# Side-chain choices in a minibinder for a Streptomyces NUDIX domain-containing protein

Target sequence: MKERVRAVLITPAHTMLIIRRTVPGRDVYHVLVGGGIEDGDPTPEAALHREIHEEIAGKAHIVRLLGTLADTEREEIQHVYLAEVRTWAFDDRTGSEFTRVDRGTYELVETPLTTPEALAALNLQPPSVLPLIQEVMSEWA

Starting binder: MSLEGFIEYYKRVMRGAPEEDLEFLFEFYMEMLLARFGGQLSPEEIERIRRAMREVKERVLRELRRRQ

The predicted pose of the binder on its target:
Amino acid sequence: MKERVRAVLITPAHTMLIIRRTVPGRDVYHVLVGGGIEDGDPTPEAALHREIHEEIAGKAHIVRLLGTLADTEREEIQHVYLAEVRTWAFDDRTGSEFTRVDRGTYELVETPLTTPEALAALNLQPPSVLPLIQEVMSEWA
Amino acid sequence: MSLEGFIEYYKRVMRGAPEEDLEFLFEFYMEMLLARFGGQLSPEEIERIRRAMREVKERVLRELRRRQ
């Protein structure tokens, strides 16, 4: 069973940082920042700090585990955390010719946490992260 | 969320945080307060609130060190 860590990353602007994927022949979708736990990671939280640093040059405060999602078809487990980030590096891949390759693009975007409908429109993958993010939104209602 | 509700939420977060996170959290929530409420606050009100939020941080820090 492959283990991954993911972060719902909240900024001081009360926005969420996510990865937009644009792949030829596929609808745009979004994923949370994160990745696989590696042998050198002493804990899932350490893996998450490493992934946040690697993907967005960010340093975050991990607030809590929101939930663990199983995908038996892919033999994966995803641990989804709530985390707060103050600084990060924005990687704008849409401004280079590499954004037109068949493998698609990865783009860090900052999106408001406004309504359940706006979140659903993001086409987050896997879709099971959506209820966890909605729980975070309800704390601020 | 009201300004008063925001401050109460901040207090809960700080009381539950480890010592090493207190400065990060103070700065994070102060920045968030300014983003959400700063346009409706005078500079004097902002500084009063900043002092109050810092005092919460310092109180939590003292309590944590007392338990050591």
């Amino acid at each position: 069973m492959k283990e991954r860590v993911r972060a719902v990353l909240i900024t001081p602007a009360h926005t969420m940082l996510i990865i937009r994927r644009t792949v030829p022949g596929r609808d745009v979708y979004h994923v949370l920042v994160g990745g696989g736990i590696e042998d050198g990671d002493p804990t899932p939280e350490a893996a998450l700090h490493r992934e946040i640093h690697e993907e967005i040059a960010g340093k975050a405060h991990i607030v809590r585990l929101l939930g663990t999602l199983a995908d038996t078809e892919r033999e994966e487990i995803q641990h989804v955390y709530l985390a707060e980030v103050r600084t990060w590096a924005f990687d704008d891949r849409t401004g280079s010719e590499f954004t037109r390759v068949d493998r698609g693009t990865y783009e860090l975007v900052e999106t408001p946490l406004t309504t359940p409908e706006a979140l659903a429109a993001l086409n987050l993958q896997p879709p099971s992260v959506l209820p966890l993010i909605q729980e975070v939104m309800s704390e601020w209602a | 969320m009201s300004l008063e509700g925001f401050i109460e939420y901040y207090k809960r977060v700080m009381r539950g945080a480890p010592e090493e996170d207190l400065e990060f959290l103070f700065e994070f929530y102060m920045e968030m307060l300014l983003a959400r409420f700063g346009g409706q606050l005078s500079p004097e009100e902002i500084e009063r609130i900043r002092r109050a939020m810092r005092e919460v941080k310092e109180r939590v820090l003292r309590e944590l060190r007392r338990r050591q």

All structures and effects on binding described here are computed predictions, untested by experiment.

## Helix 2 and the target loops at P12 and R86

The first candidate combines F28Q, E31Y and R36L in binder helix 2 and is predicted to destabilize the complex strongly. In the starting design, F28 lies against target I10, T11, P12, E84, V85 and R86. Binder E31 touches target P12 and forms a salt bridge with R86, while binder R36 rests on target W140. The variant cannot be placed reliably, so the starting design remains the template, the best design so far and the basis for the next candidate.

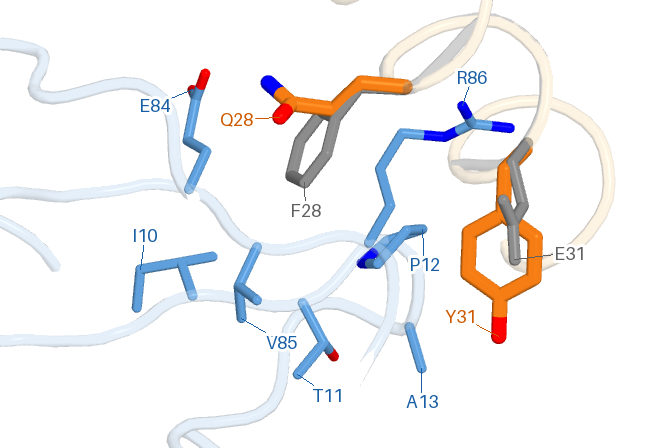
F28Q and E31Y overlaid on the template's pose near target I10, T11, P12, A13 and E84 to R86, with old side chains gray, new ones orange and target residues blue. Dashes in these pictures mark polar contacts in a single prediction; the description keeps to bonds found in a majority of the models.

E31S alone is predicted to destabilize the complex. No dependable pose emerges, but serine is short and uncharged, so it presumably gives up the salt bridge to target R86. The template keeps E31.

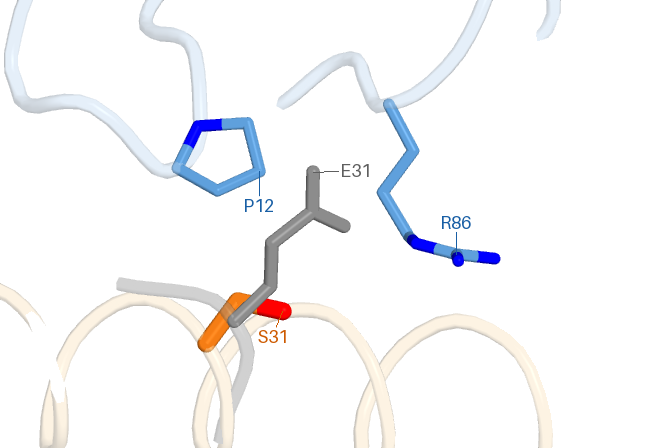
E31S with target P12 and R86.

With A35H, further along helix 2, the prediction is a more stable complex. Alanine only grazes target P12 and A13, whereas histidine sits against both, and its larger ring probably fills space beside this loop. This candidate becomes the template.

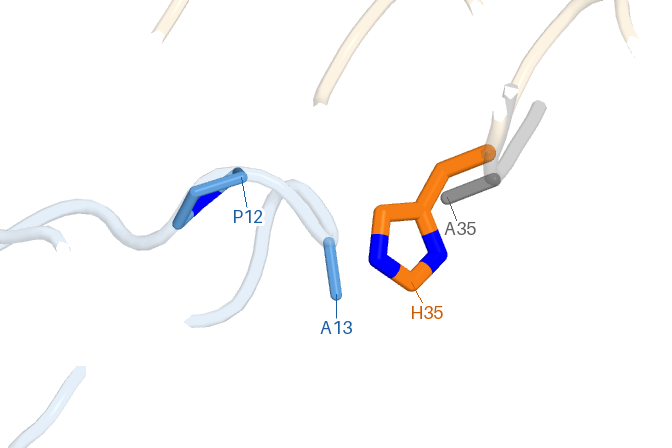
A35H with target P12 and A13.

Together, F24R, E27D and R36E are predicted to be strongly destabilizing and are dropped. Binder F24 normally covers target H61, E84, V85 and R86, while E27 leans on target R86 and R36 on target W140. Putting arginine beside R86 could cost both packing and charge compatibility, though with three replacements and no trustworthy pose the cause stays open.

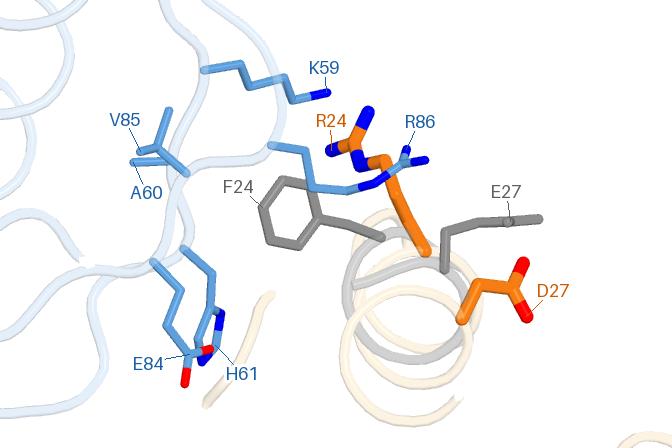
F24R and E27D overlaid on the template's pose near target K59 to H61 and E84 to R86.

Taken alone, E27D leaves predicted stability about the same. The shorter aspartate keeps the contact with target R86 and adds a salt bridge, a reminder that an extra modeled interaction need not improve a design. The template retains E27.

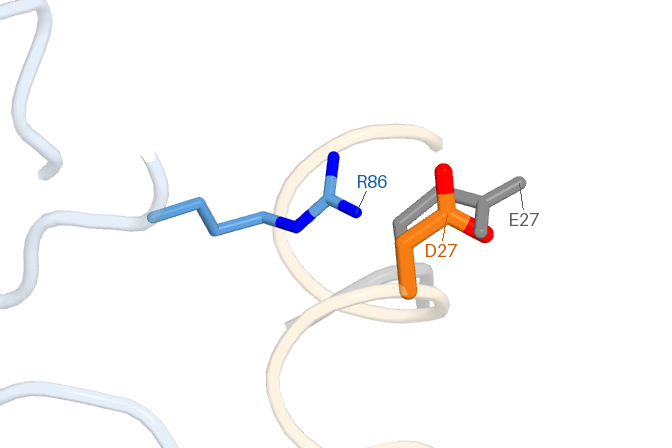
E27D with target R86.

The next candidate carries D21E, F24M and E31M, and a large destabilization is predicted. Binder D21 hydrogen-bonds to H61 on a target strand, and a longer acid might misalign that bond. The methionines also remove the ring at position 24 and the charge at 31. Without a credible pose, any of these could be responsible, and none is kept.

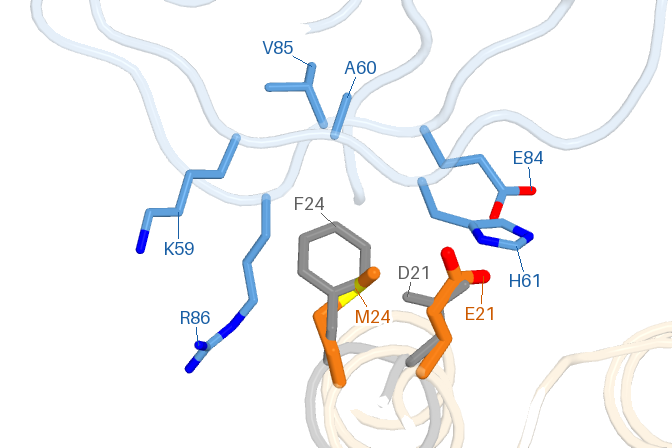
F24M and D21E with target K59 to H61 and E84 to R86.

F28Q by itself is predicted to destabilize the complex severely. The phenylalanine bridges two target segments, I10 to P12 and E84 to R86, and a flexible polar amide probably cannot replace its broad nonpolar face. The binder's placement becomes uncertain, and F28 stays.

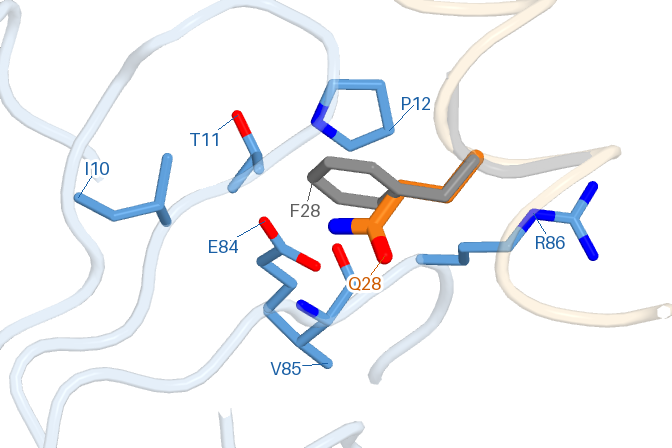
F28Q overlaid on the template's pose near target I10 to P12 and E84 to R86.

## The W140 patch and the surrounding helices

R36L on its own is predicted to stabilize the complex and joins H35 in the template. Both arginine and leucine contact W140 on a target helix, but leucine may suit the indole better because it offers a nonpolar surface without a charge to keep solvated. The first candidate also contained this replacement, where its benefit was apparently masked by its companions.

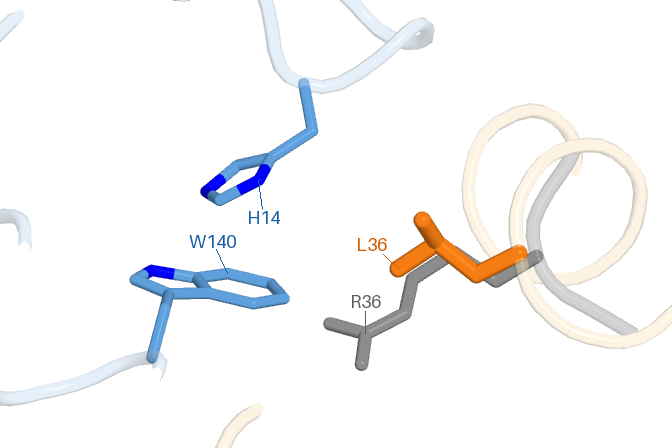
R36L with target H14 and W140.

Combining Y9Q in helix 1 with L25F and E27Y in helix 2 brings a large predicted loss of stability. The original residues touch target W140, H61 and R86, respectively. Losing one ring and adding two elsewhere might both loosen and crowd the interface, but there is no reliable pose to check this against. The template is unchanged.

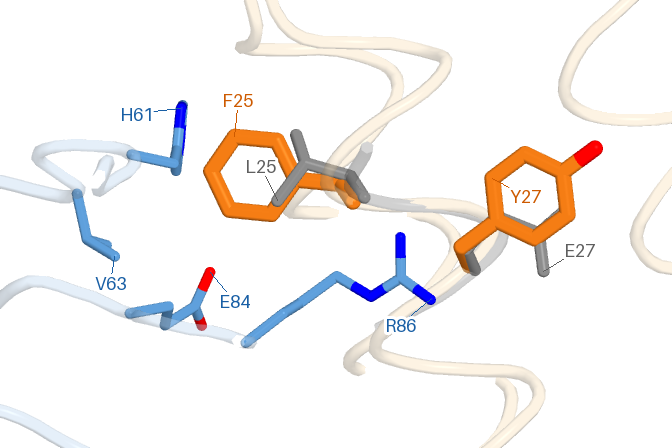
L25F and E27Y overlaid on the template's pose near target H61, V63, E84 and R86.

K11E, R15E and H35A are predicted to destabilize the complex and are not adopted. Positions 11 and 15 in helix 1 have no lasting target contact before or after. Alanine at 35 again hardly reaches target P12 and A13, and binder L36 loses target W140. Undoing A35H is a plausible cause, although the two charge reversals may contribute.

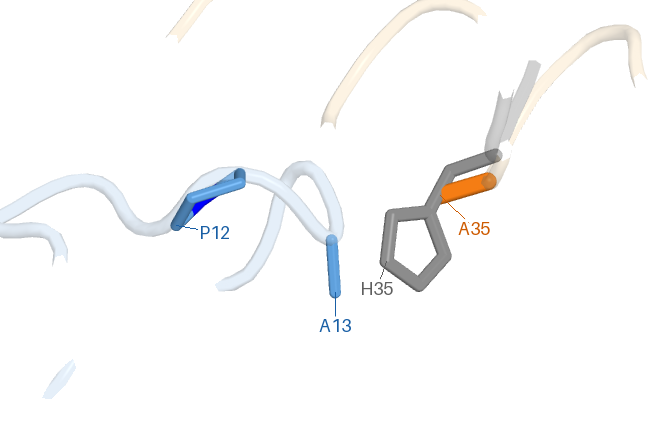
H35A with target P12 and A13.

E58D, in helix 3, makes no appreciable difference to predicted stability and is left out. Neither acid engages the target steadily. Binder F24 loses its contact with target V85, and L36 its contact with target W140, so these particular contacts can apparently lapse at little cost.

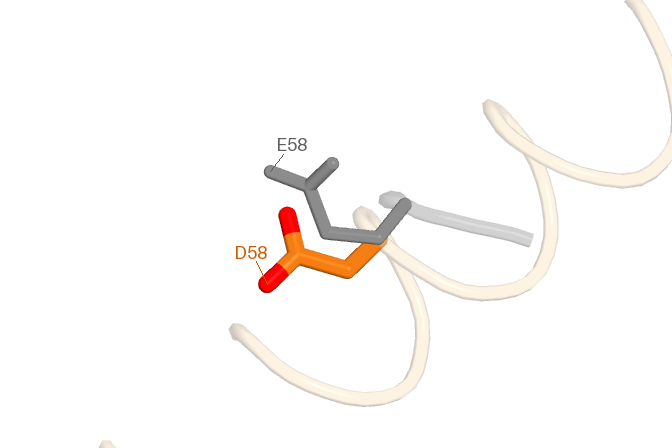
E58D, with no target residue close enough to be drawn.

## Aromatic contacts on helices 1 and 2

A candidate with F24R, F28H and H35L is predicted to destabilize the complex greatly and is discarded. Both phenylalanines over target E84 to R86 become more polar, and the histidine beside target P12 and A13 is exchanged too. No convincing arrangement results. Lost nonpolar packing is a reasonable guess, but the effects cannot be separated.

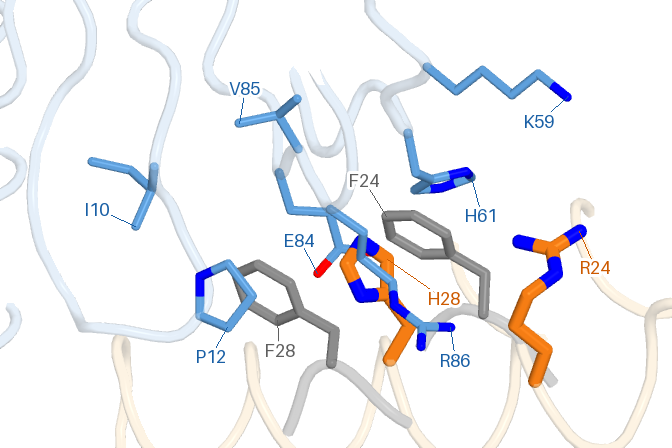
F28H and F24R with target I10, P12, K59, H61 and E84 to R86.

For D21F, F24N and F28V, the prediction is again strong destabilization. This set removes the carboxylate that bonds to target H61 and shrinks both central aromatic residues, which may leave the target strands poorly covered. The binding geometry is unresolved, and the template stands.

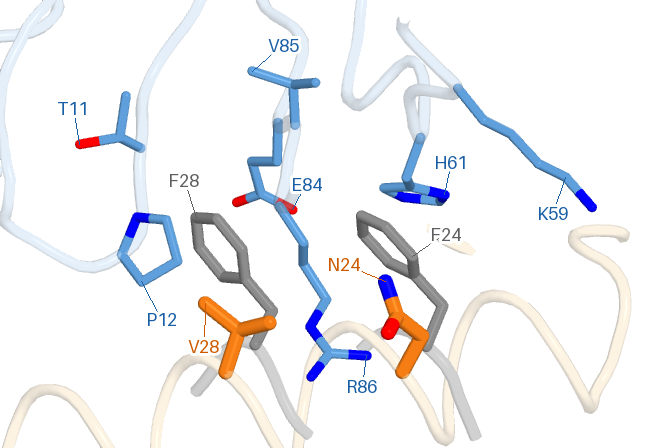
F28V and F24N overlaid on the template's pose near target T11, P12, K59, H61 and E84 to R86.

F6I, in helix 1, is predicted to destabilize the complex. Phenylalanine rests on target W140, whereas isoleucine makes no steady target contact. Binder M32 and L36 also lose W140, and F28 loses target V85, although L36 picks up target H14. The ring seems to help organize the nonpolar cluster around the tryptophan, and it is retained.

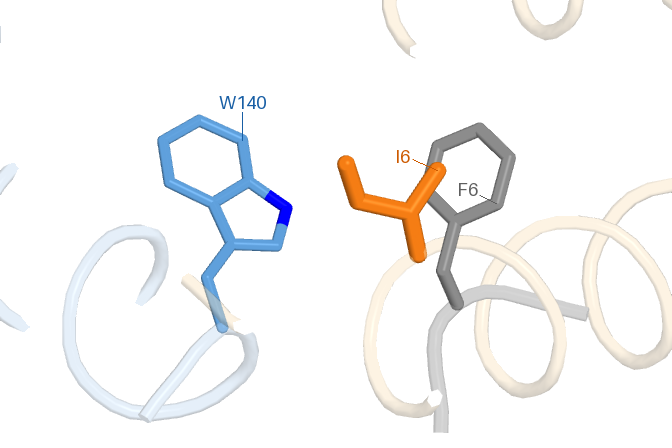
F6I with target W140.

F28Y produces a large predicted destabilization. Tyrosine keeps the ring and adds only a hydroxyl, yet the binder no longer has a well-defined position. The site between target I10 to P12 and E84 to R86 may lack room or a hydrogen-bond partner for that group. The replacement is dropped.

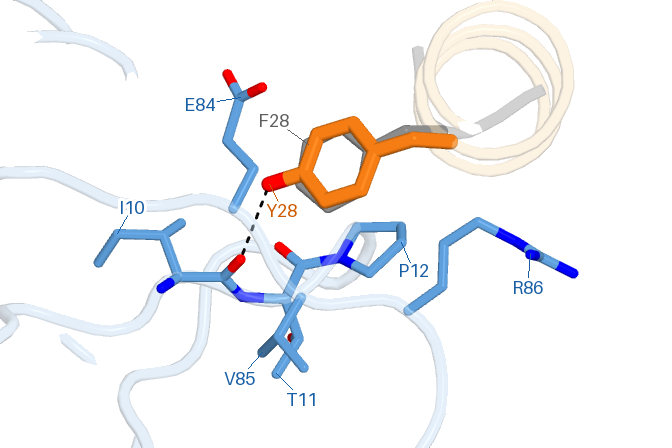
F28Y with target I10 to P12 and E84 to R86.

F28M is also predicted to destabilize the complex strongly, so phenylalanine remains. Methionine is nonpolar but flexible and lacks a flat face, and it gives no dependable pose. Taken with glutamine and tyrosine, this suggests that the site needs phenylalanine's particular shape as well as its hydrophobicity.

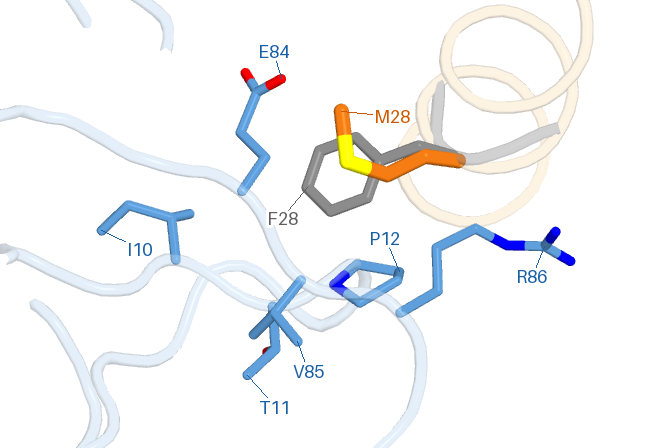
F28M overlaid on the template's pose near target I10 to P12 and E84 to R86.

## The R86 region and the binder's ends

M14A, E27D and R67A together are predicted to stabilize the complex strongly, and all three enter the template. D27 keeps the contact with target R86 and adds a salt bridge. Positions 14 in helix 1 and 67 in helix 3 make no persistent target contact in either form. Since E27D alone was neutral in an earlier template, the salt bridge cannot simply take the credit. Alanine favors helices and might help the binder's fold, but the contacts do not explain a gain this large.

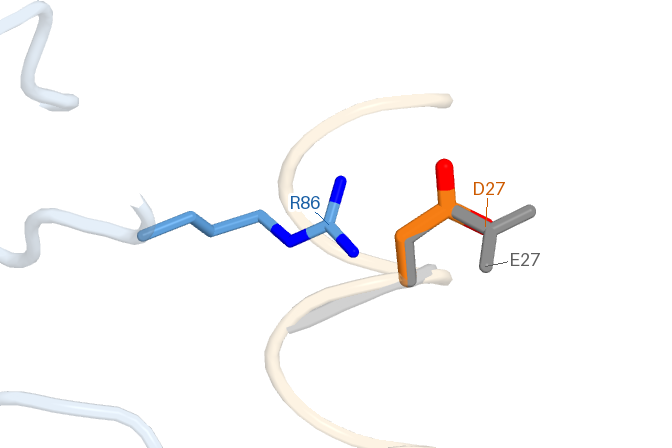
E27D with target R86.

Q68R, at the binder's C terminus, leaves predicted stability essentially unchanged. Neither side chain settles against the target, so the added charge has no evident partner there. The template keeps Q68.

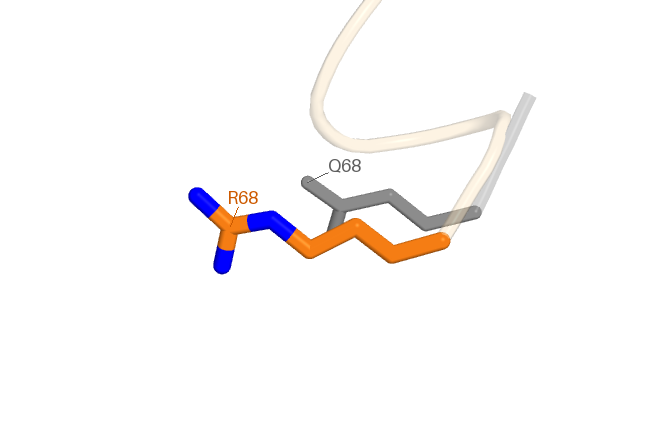
Q68R, with no target residue near enough to be drawn.

M1G, D21Q and F28Y are predicted to destabilize the complex sharply and are not carried forward. In the template, M1 lies against target W140 and shares a backbone hydrogen bond with it, while D21 bonds to target H61. The variant cannot be positioned with confidence. F28Y was highly unfavorable alone and could account for the result, so little can be concluded about the other two replacements.

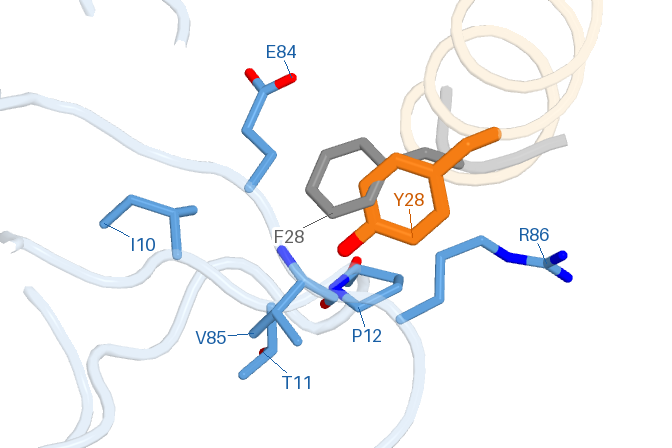
F28Y overlaid on the template's pose near target I10 to P12 and E84 to R86.

## The whole interface

The best design overall carries M14A, E27D, A35H, R36L and R67A. It is predicted to form a much more stable complex than the starting binder, with a confidently modeled interface.

Final binder: MSLEGFIEYYKRVARGAPEEDLEFLFDFYMEMLLHLFGGQLSPEEIERIRRAMREVKERVLRELRRAQ

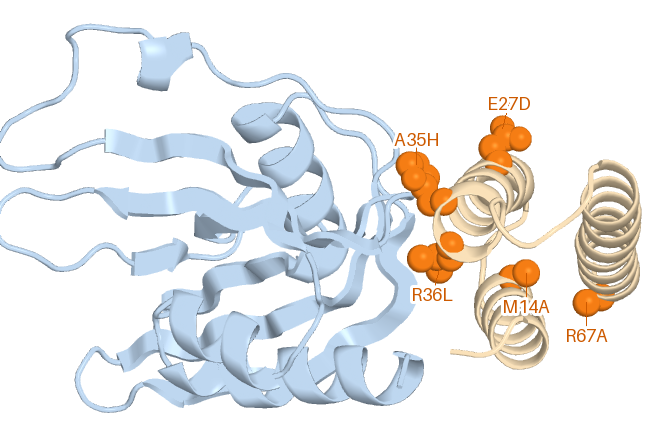
The whole final complex, with the target pale blue, the binder pale orange and side chains that differ from the start as orange spheres.

Against this target, the predictions favor a binder helix that presents phenylalanine at position 28, spanning target I10 to P12 and E84 to R86. Beside it, binder F24 and L25 cover target H61, while D21 and Y29 hydrogen-bond to target H61 and E84, respectively. None of these four is varied alone, so their requirements are less certain. Target R86 favors an acid at binder position 31, with either glutamate or aspartate tolerated at 27.

Further along the helix, histidine is preferred to alanine at 35 beside target P12 and A13, and leucine to arginine at 36. That leucine joins binder M1, F6, Y9 and M32 in a largely nonpolar cluster around target W140. The alanines at 14 and 67 are supported only as a set with D27. The predictions argue against trading the ring at 6 for isoleucine, against serine at 31, and above all against replacing F28, even with something as similar as tyrosine.